The starting design is an antibody Fv set against Csm2, a CRISPR type III A-associated protein from Thermotogota. It sits on a mostly helical surface, with loops from both of its chains touching the target. Every structure and outcome here is a model's prediction, and none has been tested at the bench.

Target sequence: MDNQEALAKKAEEIINEMVNKNARITDTQIRNFMEAAQKSANYLELKIYLQYQAARMKDLREFVTVVVKYLDGEYAETSEYLNRKGEIAYLFGLMARYKKFKDVEAKSPGSGR

Starting design: VH: EVQLVESGAEVVKPGASVKMSCKASGYTFTDYAIHWIKQTPGQGLEWIGAIYPYNGKTSYTQKFKVKATLTSDKSSSTAYMQLSSLTSEDSAVYFCARVGVLQLYEFAYWGQGTSVTVSS VL: DIVMTQSPASLTVSLGQRATISCRASKSISLLGVNLLHWYQQRPGQPPKLLIYLASNLESGVPARFNGSGSGTDFTLNIHPVEEEDAATYYCQHTLESPRTFGSGTKLEIK

Heavy chain residues carry the prefix H:, light chain residues carry L:, and target residues have no prefix. Numbering runs sequentially along each chain and follows no antibody scheme.

The light chain's CDR-L1 gathers L:L31, L:L32, L:V34 and L:L36 around I48, also reaching L44 and E45. CDR-H3 makes backbone hydrogen bonds to K47 and Q51, while CDR-H2 lies along the stretch from Y70 to E77. Salt bridges join H:D31 to K69 and L:R100 to E77. Each design below is compared with the parent, meaning the best design so far.

Q: What happens with Y to M at position H:54, in CDR-H2?

A: Predicted affinity increases, and this design becomes the parent. The methionine rests against Y70, as the tyrosine did, and H:Y32 gains a contact with K69. A slimmer, more flexible side chain may let the neighbouring loops settle more closely on the helix.

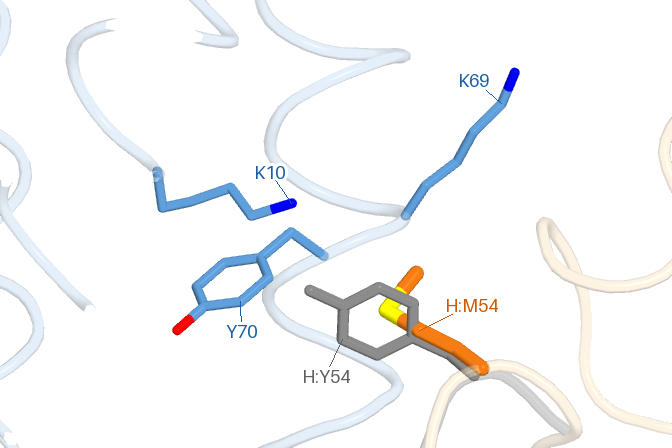
Y to M at position H:54 near K10, K69 and Y70, with the old side chain in gray, the new one in orange and target residues in blue. Only one of the repeated predictions is pictured each time, with dashes for its possible hydrogen bonds; a bond that most other predictions lack is treated as absent in the text.

Q: How does L to Y at position L:36, in CDR-L1, fare?

A: The design is far less likely to bind, by the model, and is set aside. The leucine lies against L44 and I48 in the parent, but with tyrosine the complex cannot be placed reliably. A large, rigid ring may not fit here, though that is only an inference.

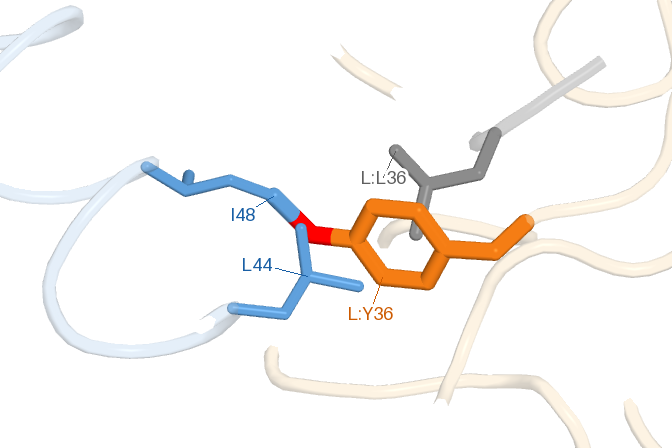
Y replacing L at position L:36, shown with L44 and I48.

Q: And L to F at position L:36?

A: Predicted affinity again decreases sharply, so the leucine stays. No trustworthy binding arrangement emerges here either. Phenylalanine lacks tyrosine's hydroxyl, which points to the size or shape of the ring as the trouble beside L44 and I48.

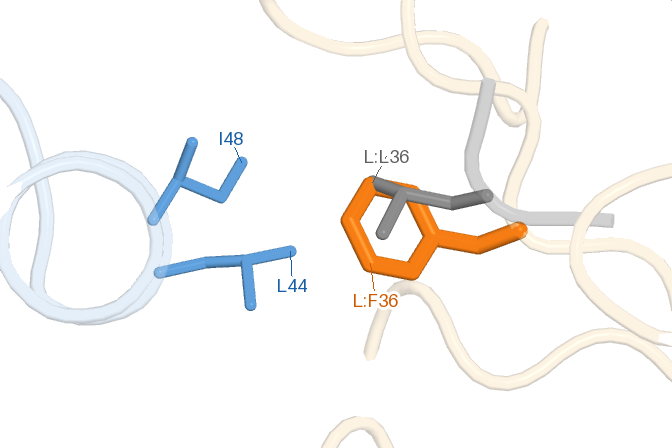
F replacing L at position L:36, shown with L44 and I48.

Q: What about N to D at position H:55, in CDR-H2?

A: By the model, this design is much less likely to bind, and it is dropped. In the parent, the asparagine hydrogen bonds to E74 and to the backbone of G73. The variant's placement is uncertain, but chemistry suggests a reason: aspartate gives up the amide's hydrogen bond donor and would put a negative charge beside E74.

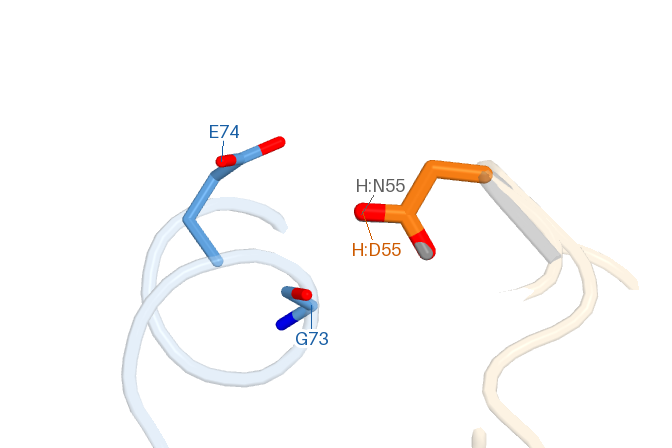
N to D at position H:55, laid onto the parent's pose beside G73 and E74.

Q: What does E to P at position H:106, in CDR-H3, do?

A: It brings a large decrease in predicted affinity and is not kept. The glutamate has no consistent contact with the target, so lost contacts do not explain why the variant lacks a reliable pose. Proline restricts the backbone and may distort the loop that carries H:L102 through H:Y105.

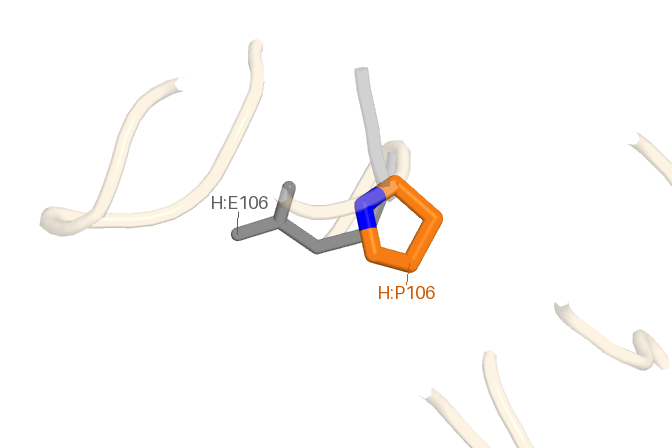
E to P at position H:106, laid onto the parent's pose, with no target residue near enough to draw.

Q: How does S to N at position H:59 fare together with L to E at position L:96?

A: The pair is less likely to bind, by the model, and neither edit is carried forward. In CDR-H2, the asparagine keeps serine's contact with E77 and adds a hydrogen bond to its backbone. In CDR-L3, the glutamate only grazes L44, as the leucine did. These contacts do not account for the decline, and neither edit can be singled out.

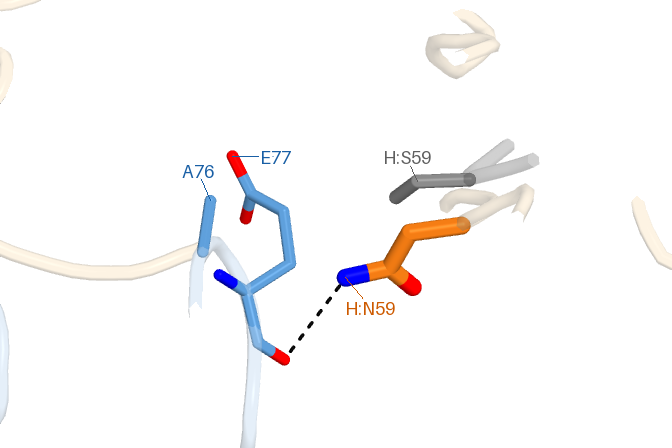
S to N at position H:59, next to A76 and E77.

Q: What follows from D to P at position H:31, in CDR-H1?

A: Predicted affinity decreases, and the parent stands. Proline still touches K69 but cannot form aspartate's salt bridge. The charge pairing probably matters beyond simple contact, although proline may also alter the loop.

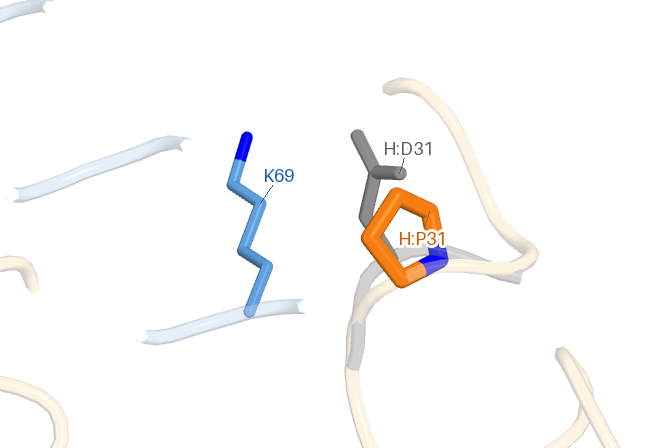
D to P at position H:31, beside K69.

Q: What about V to Y at position L:34, in CDR-L1?

A: The model rates this design less likely to bind, so valine remains. The tyrosine keeps the contact with I48 and extends to the target's Y52. Touching more surface does not help here, and the contacts give no clear reason why.

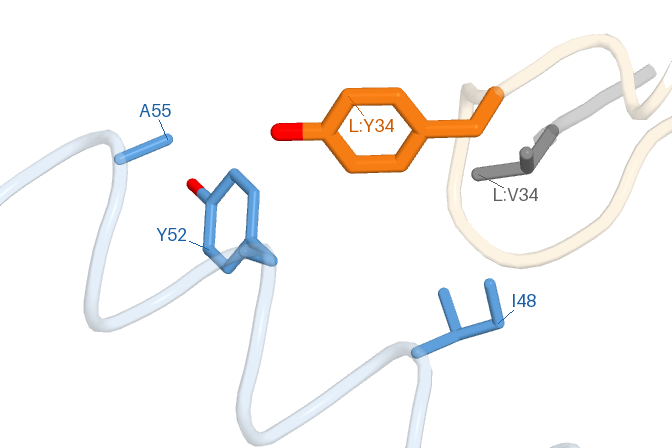
V to Y at position L:34, with the target's I48, Y52 and A55.

Q: What happens when K to R at position H:57 is combined with Y to F at position H:105?

A: Predicted affinity increases, and both edits pass into the new parent. In CDR-H2, the lysine had a salt bridge and a backbone hydrogen bond with E74, but sat close to the like charge of R84. Arginine instead hydrogen bonds to the backbone of D72, G73 and A76, where the helix gives way to a loop. Its broad, positive tip is well suited to the carbonyls exposed at a helix end.

In CDR-H3, phenylalanine loses tyrosine's hydrogen bond to E77 but still leans on that residue. Because the edits arrive together, the gain cannot be assigned to either.

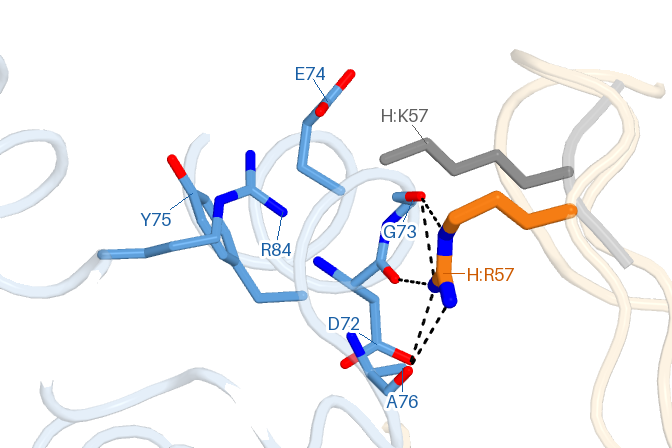
K to R at position H:57, with the stretch from D72 to A76 and with R84.

Q: What does M to Q at position H:54 do?

A: Predicted affinity is essentially unchanged, and methionine is retained. In this parent it lies against Y70, G73 and E74. Glutamine keeps the Y70 contact and hydrogen bonds to E74 and the Y70 backbone. The site seems to accept a flexible side chain of this length, polar or not.

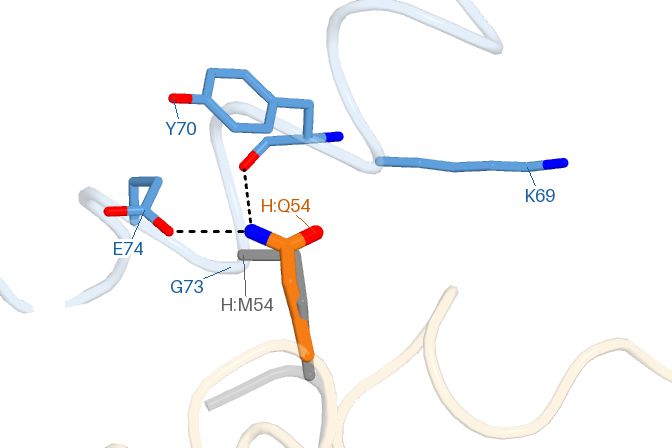
M to Q at position H:54, among K69, Y70, G73 and E74.

Q: How does L to V at position L:36 turn out?

A: The design is less likely to bind, by the model, and is left behind. Leucine sits against I48, which the shorter valine hardly reaches. L:L31 also loses L44, while L:L32 picks up Y49. Taken with the aromatic edits, this suggests that the position favors a medium-sized aliphatic side chain.

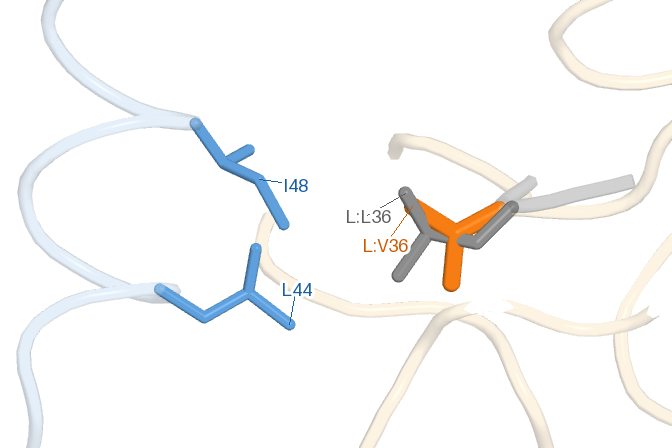
L to V at position L:36, facing L44 and I48.

Q: What about L to P at position L:31, also in CDR-L1?

A: Predicted affinity decreases steeply, and the parent is unchanged. Leucine spans L44, E45 and I48, whereas proline only brushes I48. Losing that nonpolar cover is a likely cause, and a constrained backbone may add to it.

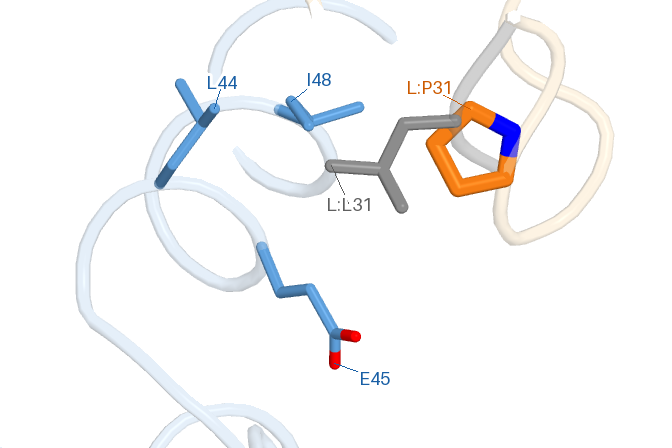
L to P at position L:31, with L44, E45 and I48.

Q: What comes of D to W at position H:31 together with R to A at position H:57?

A: This design is far less likely to bind, by the model, and both edits are discarded. Tryptophan touches K21, T65, V66 and K69 but gives up the salt bridge. Alanine touches G73 without any of arginine's hydrogen bonds to the target backbone. Elsewhere, H:M54 loses G73 and E74, and H:Q103 loses D72. The missing polar interactions plausibly outweigh the added surface, though each edit's share is unknown.

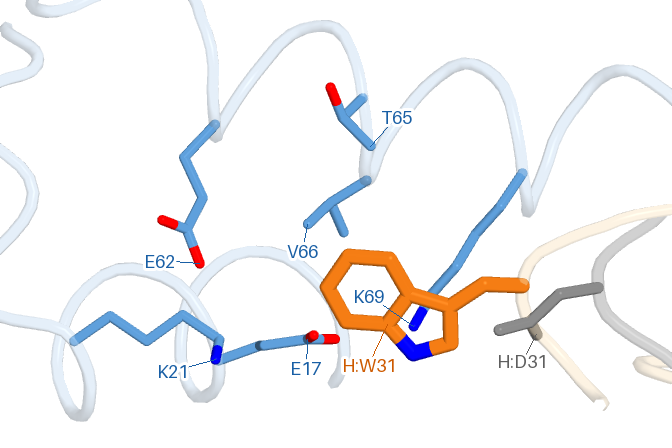
D to W at position H:31, with E17, K21, E62, T65, V66 and K69.

Q: What happens with L to M at position H:104, in CDR-H3?

A: Predicted affinity increases, and the edit is kept. Leucine touches only K47, while the longer, unbranched methionine lies across K47, I48 and Q51. L:L36 loses its contact with I48, so the heavy chain appears to take over part of that patch, perhaps with a closer fit.

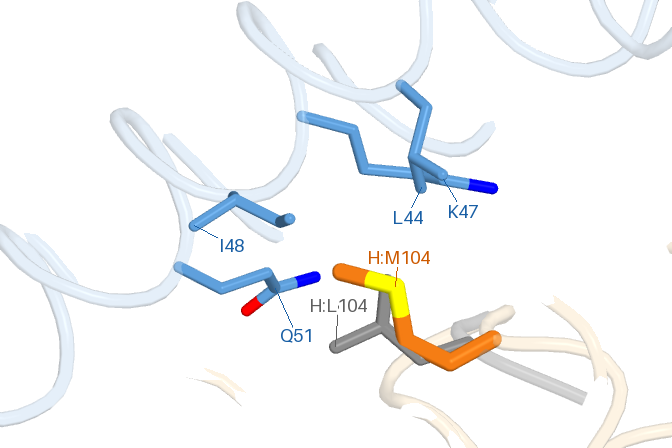
L to M at position H:104, with L44, K47, I48 and Q51.

That design is the best overall. It carries H:M54, H:R57, H:M104 and H:F105, with the light chain unchanged. Its interface is confidently modelled, and its predicted affinity is far higher than the starting design's.

Final design: VH: EVQLVESGAEVVKPGASVKMSCKASGYTFTDYAIHWIKQTPGQGLEWIGAIYPMNGRTSYTQKFKVKATLTSDKSSSTAYMQLSSLTSEDSAVYFCARVGVLQMFEFAYWGQGTSVTVSS VL: DIVMTQSPASLTVSLGQRATISCRASKSISLLGVNLLHWYQQRPGQPPKLLIYLASNLESGVPARFNGSGSGTDFTLNIHPVEEEDAATYYCQHTLESPRTFGSGTKLEIK

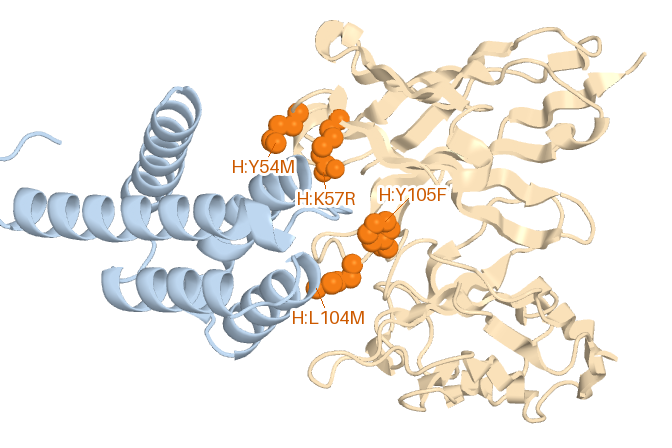
The whole final complex, with the target in pale blue, the binder in pale orange and the changed side chains as orange spheres.

On the helix bearing L44, K47, I48 and Q51, the predictions favor aliphatic side chains: leucine at L:31 and L:36, valine at L:34 and methionine at H:104. The backbone hydrogen bonds from H:L102 and H:Q103 hold this helix in both the starting and final models.

From K69 to E77, they favor well-matched polar groups. That means aspartate at H:31 for K69, an amide at H:55 for G73 and E74, and a flexible methionine or glutamine at H:54. Arginine at H:57 caps the helix end and is favored together with phenylalanine at H:105, which joins L:R100 at E77.

The predictions argue against aromatic rings at L:34 and L:36, a shorter side chain at L:36, a negative charge at H:55, and proline at H:31, H:106 or L:31. Extra contacts alone are no guarantee of higher predicted affinity on this surface.